# Fitting a helical minibinder to UbiT

A phenylalanine sits among leucines, valines and methionines on a helix near the C-terminus of UbiT, a ubiquinone biosynthesis accessory factor from Escherichia coli O6:H1. Its ring was the landmark of the site occupied by an 87-residue, three-helix minibinder.

Target sequence: MLDKLRSRIVHLGPSLLSVPVKLTPFALKRQVLEQVLSWQFRQALDDGELEFLEGRWLSIHVRDIDLQWFTSVVNGKLVVSQNAQADVSFSADASDLLMIAARKQDPDTLFFQRRLVIEGDTELGLYVKNLMDAIELEQMPKALRMMLLQLADFVEAGMKTAPETKQTSVGEPC

Starting binder: SPLTNQEIFVIVFMAGIAGIIILKKAAADGNLEKGIKLTKKLIKLVKNLKKMLENSPEPDQEIINYAELIIKFHKELLEMIKEKKNQ

Modelled complex:
């Protein structure tokens, strides 16, 4: 019973649940993404840590919601484009990124598990990894941060499959 | 401090994404009632945010229209899920 219901719903899930992102006009996506990236990476931009993007494009693919865009730095500002040729790419699930930002997941663990993936030029890849290590909700304005933490709690609650935890090795911190 | 139109816009966008993630997970786990309940709460949140946008000193109709799009989409998704649950 439960397996049959789960199978039918999983088949509907990925393609159907990406539709609202696809229906959002790119101009609105760009507005949100440029603003969020600018808040998140303002300090990195001011410190010159994004110079590797001057004249270059990073492709970003958020897999679980099928959201893709390209980002660069133009005249000291982060910009988002629908189309570009990119030398380096980053892919992740939105749920994992939100958990990292809310300090509920460790990015190094997710890289090791291949849940955060960087591909392309090795040197550019190291710069992209440094950006991902810096993702935190503390970079957002206070009122927005508080609301995003509530959304992270909603997502975490929705992501839990079973209340019981598996037994881990004794002596492993978790 | 009160939320600006831009901050509300980001919250509406992220709430739309959160609803997708929650319903996708609920579908995968076969726990549609939990997913439906959480999605209804997100719709109510976005409706309240839309009211804040409409009452702003400088209303932005494009952001208001986007909040309405998010509300309508999640309502339609809930109806589809209810129909599939009844099969």
């Amino acid at each position: 019973m439960l397996d049959k219901l789960r199978s039918r719903i999983v088949h509907l899930g990925p393609s159907l649940l990406s539709v609202p992102v696809k229906l959002t006009p790119f101009a609105l996506k760009r507005q949100v993404l440029e603003q969020v990236l600018s808040w998140q990476f303002r300090q990195a931009l001011d410190d010159g840590e994004l110079e590797f993007l001057e004249g270059r494009w990073l492709s970003i693919h958020v897999r679980d919601i099928d959201l893709q865009w390209f980002t660069s730095v133009v005249n000291g500002k982060l910009v988002v484009s629908q189309n570009a040729q990119a030398d380096v790419s980053f892919s992740a699930d939105a749920s994992d990124l939100l958990m990292i930002a809310a300090r509920k997941q460790d990015p190094d663990t997710l890289f090791f598990q291949r849940r955060l993936v960087i591909e392309g030029d090795t040197e550019l890849g190291l710069y992209v990894k440094n950006l991902m290590d810096a993702i935190e909700l503390e970079q957002m304005p206070k009122a927005l941060r508080m609301m995003l933490l509530q959304l992270a709690d909603f997502v975490e609650a929705g992501m839990k499959t079973a209340p019981e935890t598996k037994q881990t090795s004794v002596g492993e911190p978790c | 401090s009160p939320l600006t139109n831009q901050e509300i816009f980001v919250i509406v966008f992220m709430a739309g994404i959160a609803g997708i993630i929650i319903l996708k997970k609920a579908a995968a786990d076969g726990n549609l009632e939990k997913g439906i309940k959480l999605t209804k709460k997100l719709i109510k949140l976005v409706k309240n945010l839309k009211k804040m946008l409409e009452n702003s000193p400088e209303p932005d109709q494009e952001i208001i229209n986007y909040a309405e799009l998010i509300i309508k989409f999640h309502k339609e998704l809930l109806e589809m899920i209810k129909e599939k649950k009844n099969q």

Every structure here was computed, and outcomes reflect predicted interface scores rather than measured affinities. Each trial made replacements in the parent sequence, meaning the best binder up to that point.

## Trial 1: M14F, G16Q and E62Y

Binder Met14 rested on target Leu148, while Gly16 and Glu62 had no consistent partners. With M14F, G16Q and E62Y, the design was far superior by the score and became the parent sequence.

In a shifted pose, Phe14 reached target Val32, Val36 and Leu148, Tyr62 met target Leu28, and Gln16 grazed target Pro20, Val21 and Thr24. The rings probably covered more hydrophobic surface, though no replacement was tested alone.

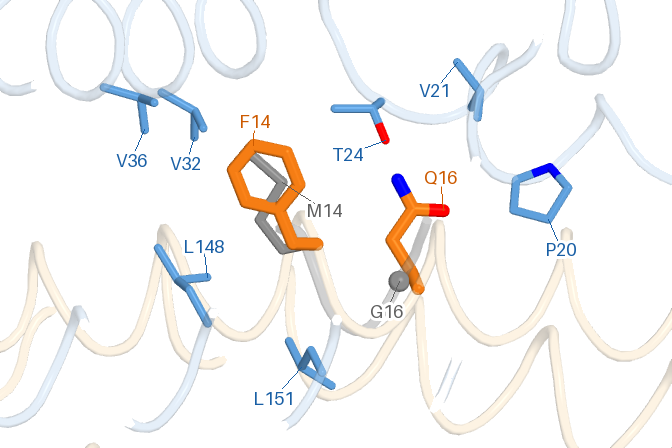
M14F and G16Q near target Pro20, Val32, Val36 and Leu148, with old side chains gray, new ones orange and target residues blue. Only one of the repeated predictions is pictured each time, with dashes for its possible hydrogen bonds; the description keeps to bonds found in a majority of the models.

## Trial 2: F9L, L38F and M80F

F9L, L38F and M80F changed one position per helix. Phe9 had touched target Leu28, Gln31 and Val32; Leu38, target Phe154; and Met80, target Arg6 and Ile9. The combination was computed to be strongly unfavorable. No reliable pose emerged, perhaps because the new rings crowded the interface.

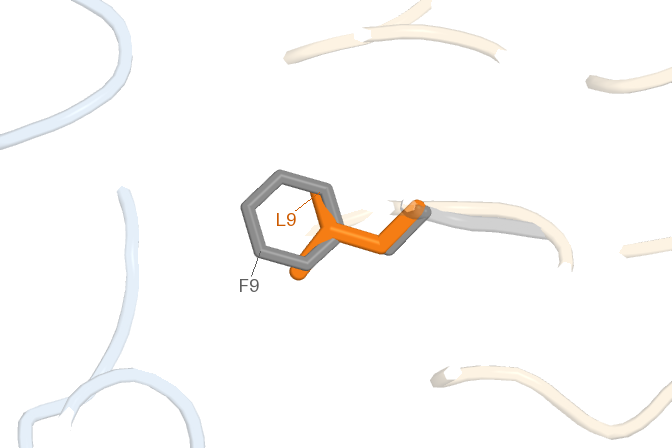
F9L, with the old binder overlaid on the new pose and no target residue close enough to draw.

## Trial 3: K25W and F73M

Binder Lys25 lay against target Met159 and hydrogen-bonded to Thr161, while binder Phe73 covered target Val19 and Pro20. K25W with F73M was far inferior by the score, and the binder's placement became uncertain. Losing either a flexible polar group or a packed ring could have been responsible.

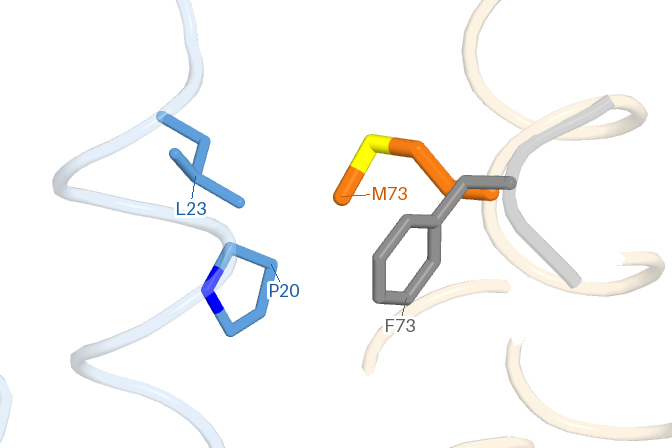
F73M near target Pro20 and Leu23, with the old binder overlaid on the new pose.

## Trial 4: L23K

L23K put a charge where leucine had brushed target Leu17. It was computed to be unfavorable. Lysine kept that light touch, but distant contacts with target Pro141, Ala143 and Leu144 were lost. The local contacts offered no clear explanation.

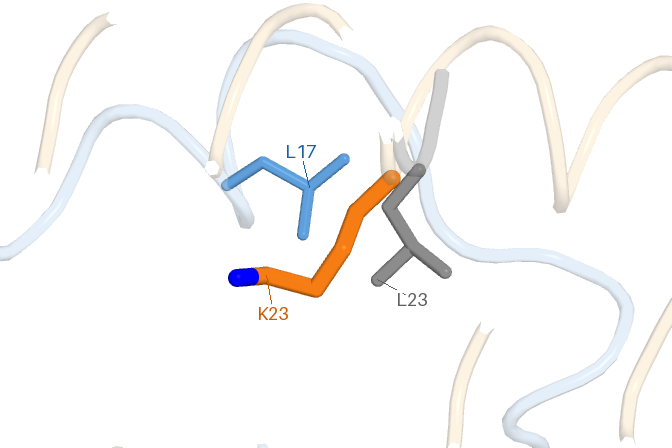
L23K beside target Leu17.

## Trial 5: F9L

F9L, now alone, removed the ring lying on target Leu28, Gln31 and Val32. The result was superior by the score and was carried forward.

Leu9 kept the same partners, while binder Gln6 gained a hydrogen bond to the backbone of target Gln31. A smaller side chain may have let the helix settle more comfortably. By inference, the trouble in trial 2 involved L38F, M80F or both.

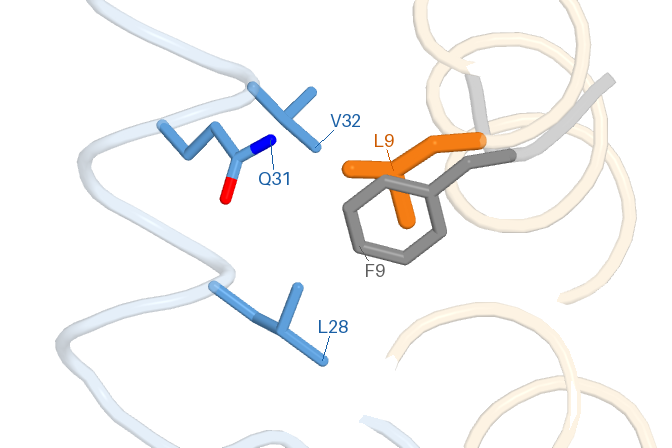
F9L against target Leu28, Gln31 and Val32.

## Trial 6: I21Y and Y66M

Binder Ile21 contacted target Ala94, Ser95 and Met159. Binder Tyr66 touched target Leu28 and hydrogen-bonded to Thr24. Together, I21Y and Y66M were computed to be highly unfavorable.

The pose shifted. Tyr21 hydrogen-bonded to target Ser95, but Met66 only skimmed target Thr24. The new bond apparently could not offset added bulk at one position or a lost ring and hydroxyl at the other.

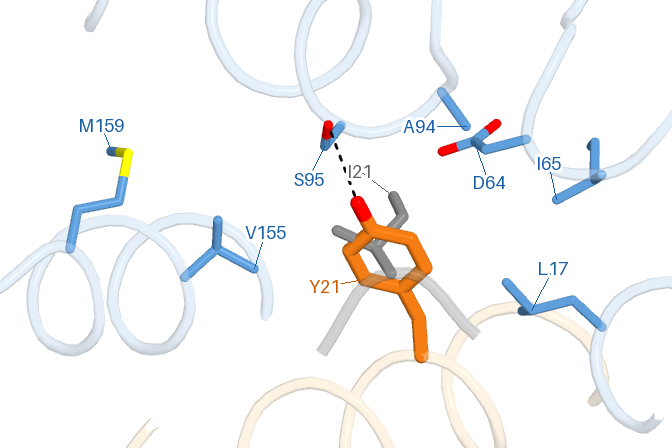
I21Y among target Leu17, Ala94, Ser95, Val155 and Met159.

## Trial 7: I17F

I17F enlarged a side chain nestled against target Ile65. This design was far inferior by the score. The binder adopted another pose, in which Phe17 had no lasting contact, suggesting that the ring did not fit isoleucine's space.

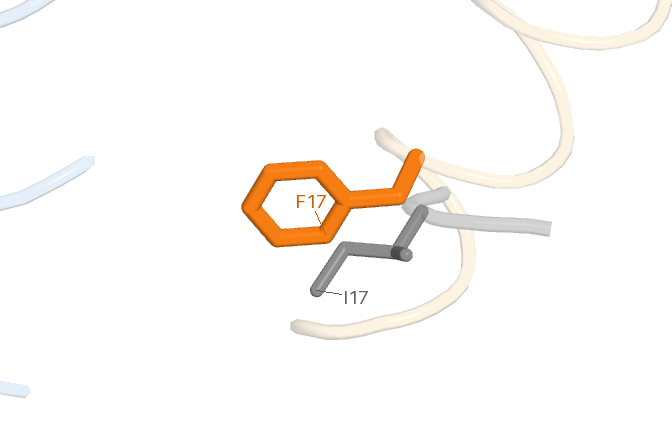
I17F, with the old binder overlaid on the new pose and no target residue within drawing range.

## Trial 8: I11F

Binder Ile11 sat against target Leu144 and Met147. I11F left the score essentially unchanged, and the parent sequence was retained. The ring kept target Met147 and traded Leu144 for Leu151, apparently an even exchange of hydrophobic contacts.

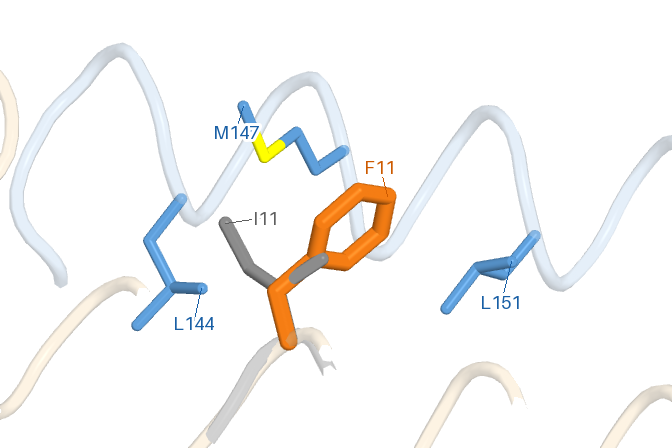
I11F beside target Leu144, Met147 and Leu151.

## Trial 9: V10L and K25D

V10L lengthened a residue touching target Val36 and Leu144, and K25D reversed the charge beside target Met159 and Thr161. The pair was computed to be strongly unfavorable, with no dependable pose. Leucine may have been too large, or aspartate too short to make lysine's contacts.

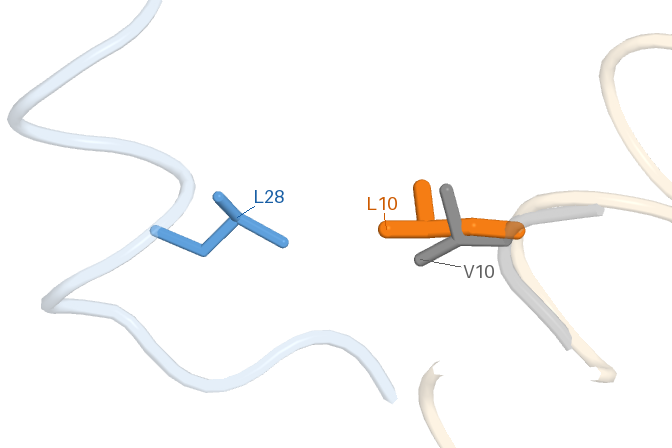
V10L near target Leu28, with the old binder overlaid on the new pose.

## Trial 10: I22Y, K24L and Y66Q

Binder Ile22 touched target Phe154, Val155 and Gly158. Binder Lys24 hydrogen-bonded to target Ser18 and the Asp64 backbone, as binder Tyr66 did to target Thr24. After I22Y, K24L and Y66Q, the design was far inferior by the score.

It could not be placed with confidence. Leucine's inability to make lysine's hydrogen bonds was one plausible cause among several.

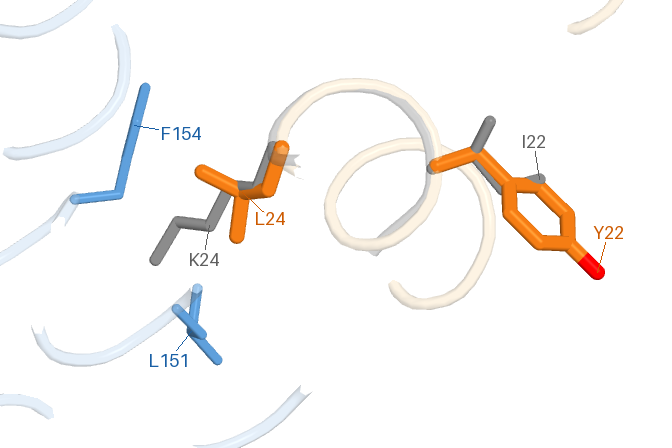
K24L and I22Y with target Leu151 and Phe154, the old binder overlaid on the new pose.

## Trial 11: L9V, F14M and Q16G

L9V shortened the residue on target Leu28, Gln31 and Val32. F14M and Q16G restored starting residues where Phe14 had touched target Val36 and Leu148, and Gln16 target Pro20. The set was computed to be unfavorable.

Val9 kept only target Val32, Met14 kept only target Leu148, and Gly16 had no stable partner. Thinner packing was the likely cost.

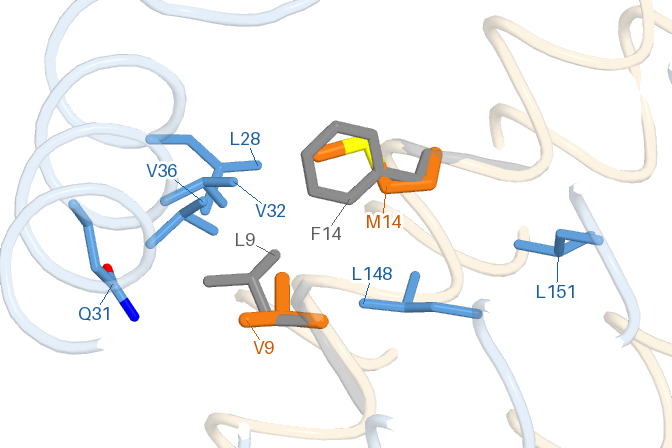
L9V and F14M near target Leu28, Val32, Val36 and Leu148.

## Trial 12: Q6H and L69M

Binder Gln6 hydrogen-bonded to both the side chain and backbone of target Gln31, whereas binder Leu69 scarcely reached target Leu23. Q6H with L69M proved far inferior by the score and gave no trustworthy pose. Histidine may have failed to reproduce glutamine's bonding geometry, although L69M could have contributed.

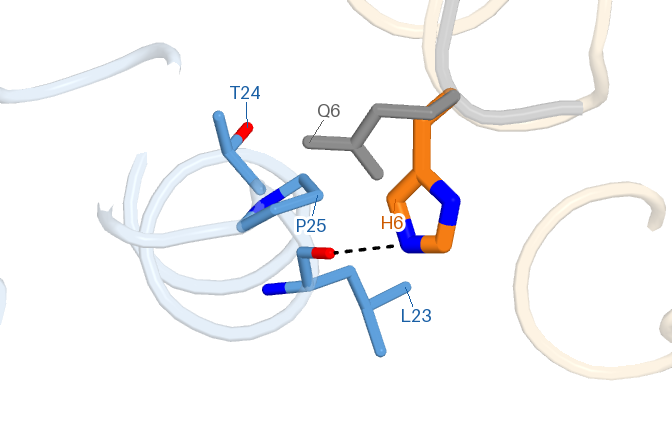
Q6H near target Leu23, Thr24 and Pro25, with the old binder overlaid on the new pose.

## Trial 13: I20L and K24Y

I20L reshaped a residue lying among target Leu17, Ser18, Val21 and Ile65, and K24Y removed the amine bonded to target Ser18 and Asp64. This was computed to be very unfavorable.

In a different pose, Leu20 met target Ile9, and Tyr24 met target Leu2, Leu5, Arg6 and Phe154. These new contacts seemingly made a poor substitute for the original arrangement.

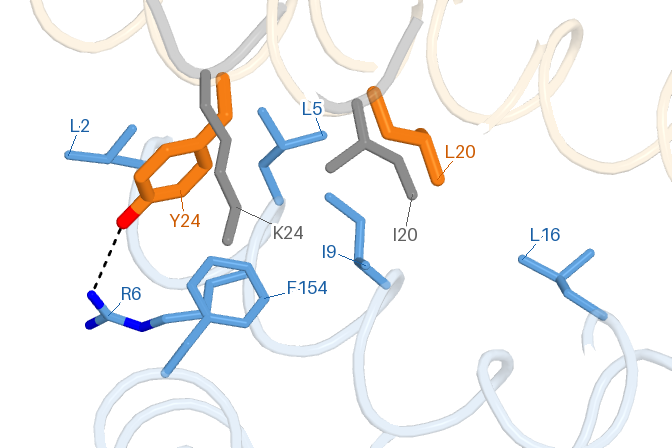
K24Y and I20L near target Leu2, Leu5, Arg6, Ile9 and Phe154, with the old binder overlaid on the new pose.

## Trial 14: L9V

On its own, L9V trimmed the side chain spanning target Leu28, Gln31 and Val32. By the score, it was far inferior, and the pose was unresolved. Valine probably lacked the reach shared by leucine and phenylalanine. The contacts did not explain why trial 11, which included L9V, suffered less.

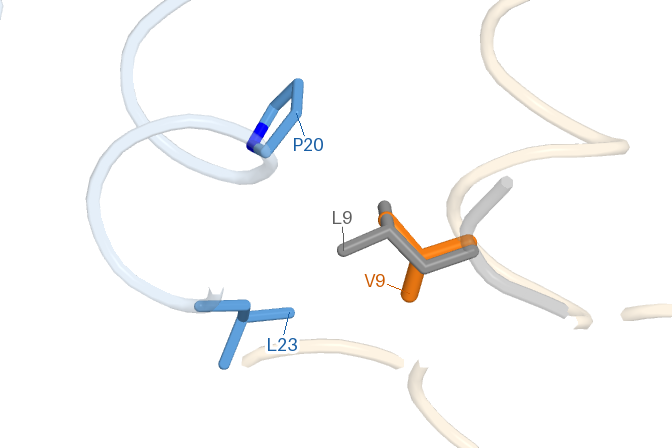
L9V near target Pro20 and Leu23, with the old binder overlaid on the new pose.

## Trial 15: S1W

S1W enlarged the binder's first residue, which had lightly touched target Ala143. The replacement was computed to be unfavorable. Trp1 found target Lys142, but losses elsewhere, including the hydrogen bond from binder Lys25 to target Thr161, may have outweighed that gain.

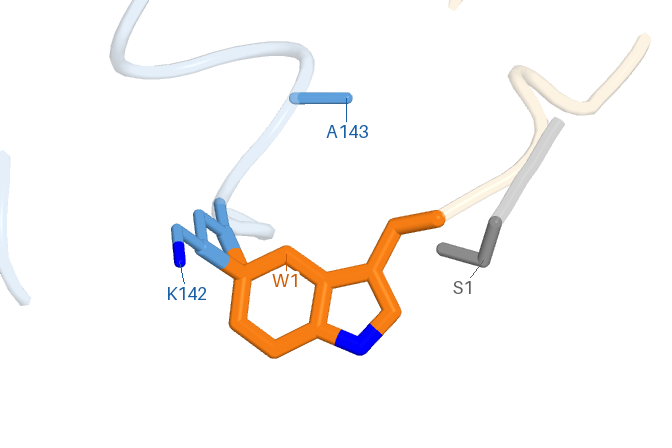
S1W beside target Lys142 and Ala143.

## Trial 16: Q6D, E7Y and E76L

Binder Gln6 engaged target Gln31 and Gln35, binder Glu7 lay on target Pro141 and Leu144, and binder Glu76 had no regular partner. The design with Q6D, E7Y and E76L was inferior by the score.

Asp6 still bonded to the side chain of target Gln31 but no longer to its backbone, and Tyr7 moved to target Ala143. Aspartate's shorter reach may have been part of the cost.

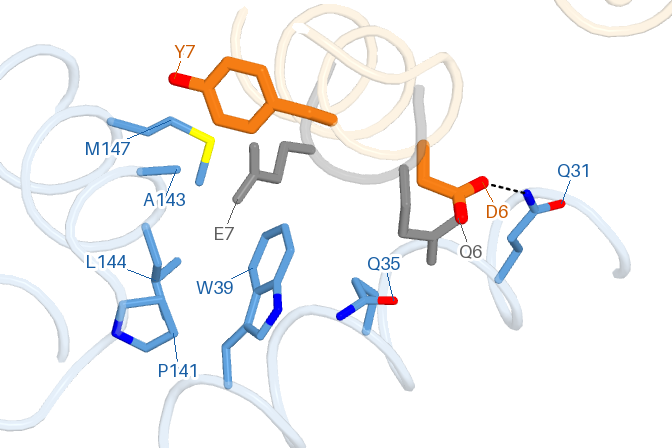
Q6D and E7Y near target Gln31, Gln35, Pro141 and Ala143.

## Trial 17: N31L and L69F

Binder Asn31, in a loop, made no persistent contact, and binder Leu69 just brushed target Leu23. N31L and L69F were computed to be favorable, and both were kept.

As the pose shifted, Leu31 settled on target Phe154, Ala157 and Gly158, and Phe69 lay against target Arg6. Either or both may have helped by extending the packing from an underused position.

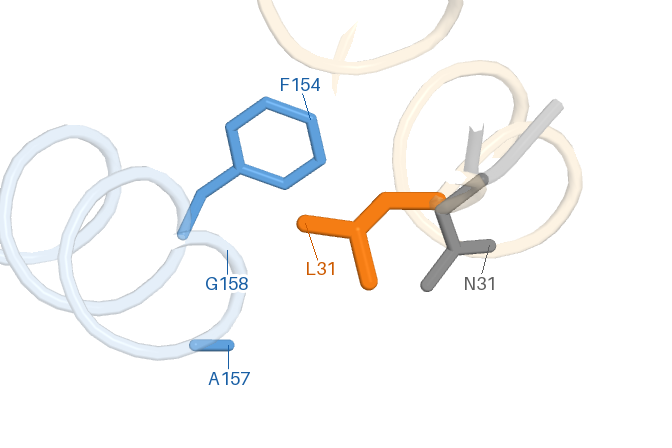
N31L near target Phe154, Ala157 and Gly158, with the old binder overlaid on the new pose.

## What UbiT wants from a binder

The best design came from trial 17 and was far superior to the start by the score, with a confidently predicted interface. It carried F9L, M14F, G16Q, N31L, E62Y and L69F.

Final binder: SPLTNQEILVIVFFAQIAGIIILKKAAADGLLEKGIKLTKKLIKLVKNLKKMLENSPEPDQYIINYAEFIIKFHKELLEMIKEKKNQ

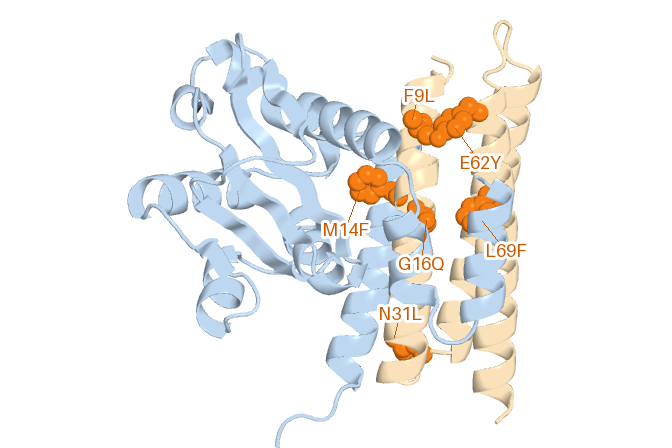
The final complex, with the target pale blue, the binder pale orange and side chains that differ from the start as orange spheres.

The predictions favored a largely hydrophobic first helix with closely fitted side chains. At binder position 9, facing target Leu28 and Val32, leucine surpassed both phenylalanine and valine. Position 17 preferred isoleucine to phenylalanine against target Ile65, while position 11 accepted either. Phe14, introduced together with Gln16 and Tyr62, bridged target Val32, Val36, Leu144 and Leu148.

Long polar side chains flanked this core. In the final model, binder Gln6 hydrogen-bonded to target Gln31, Lys24 formed a salt bridge with target Asp64, and Lys25 lay along target Phe154 and Val155. Every trial replacing one of them lost ground, though always alongside other replacements. Binder Ile22, Leu31 and Leu38 gathered around target Phe154, and binder Tyr62 and Tyr66 covered target Leu28.

Overall, the predictions favored preserving these contacts and adding packing from positions 31 and 69, tested as a pair. They argued against valine at binder position 9, phenylalanine at 17, lysine at 23, tryptophan at the N-terminus, and combinations that gave up established hydrogen bonds.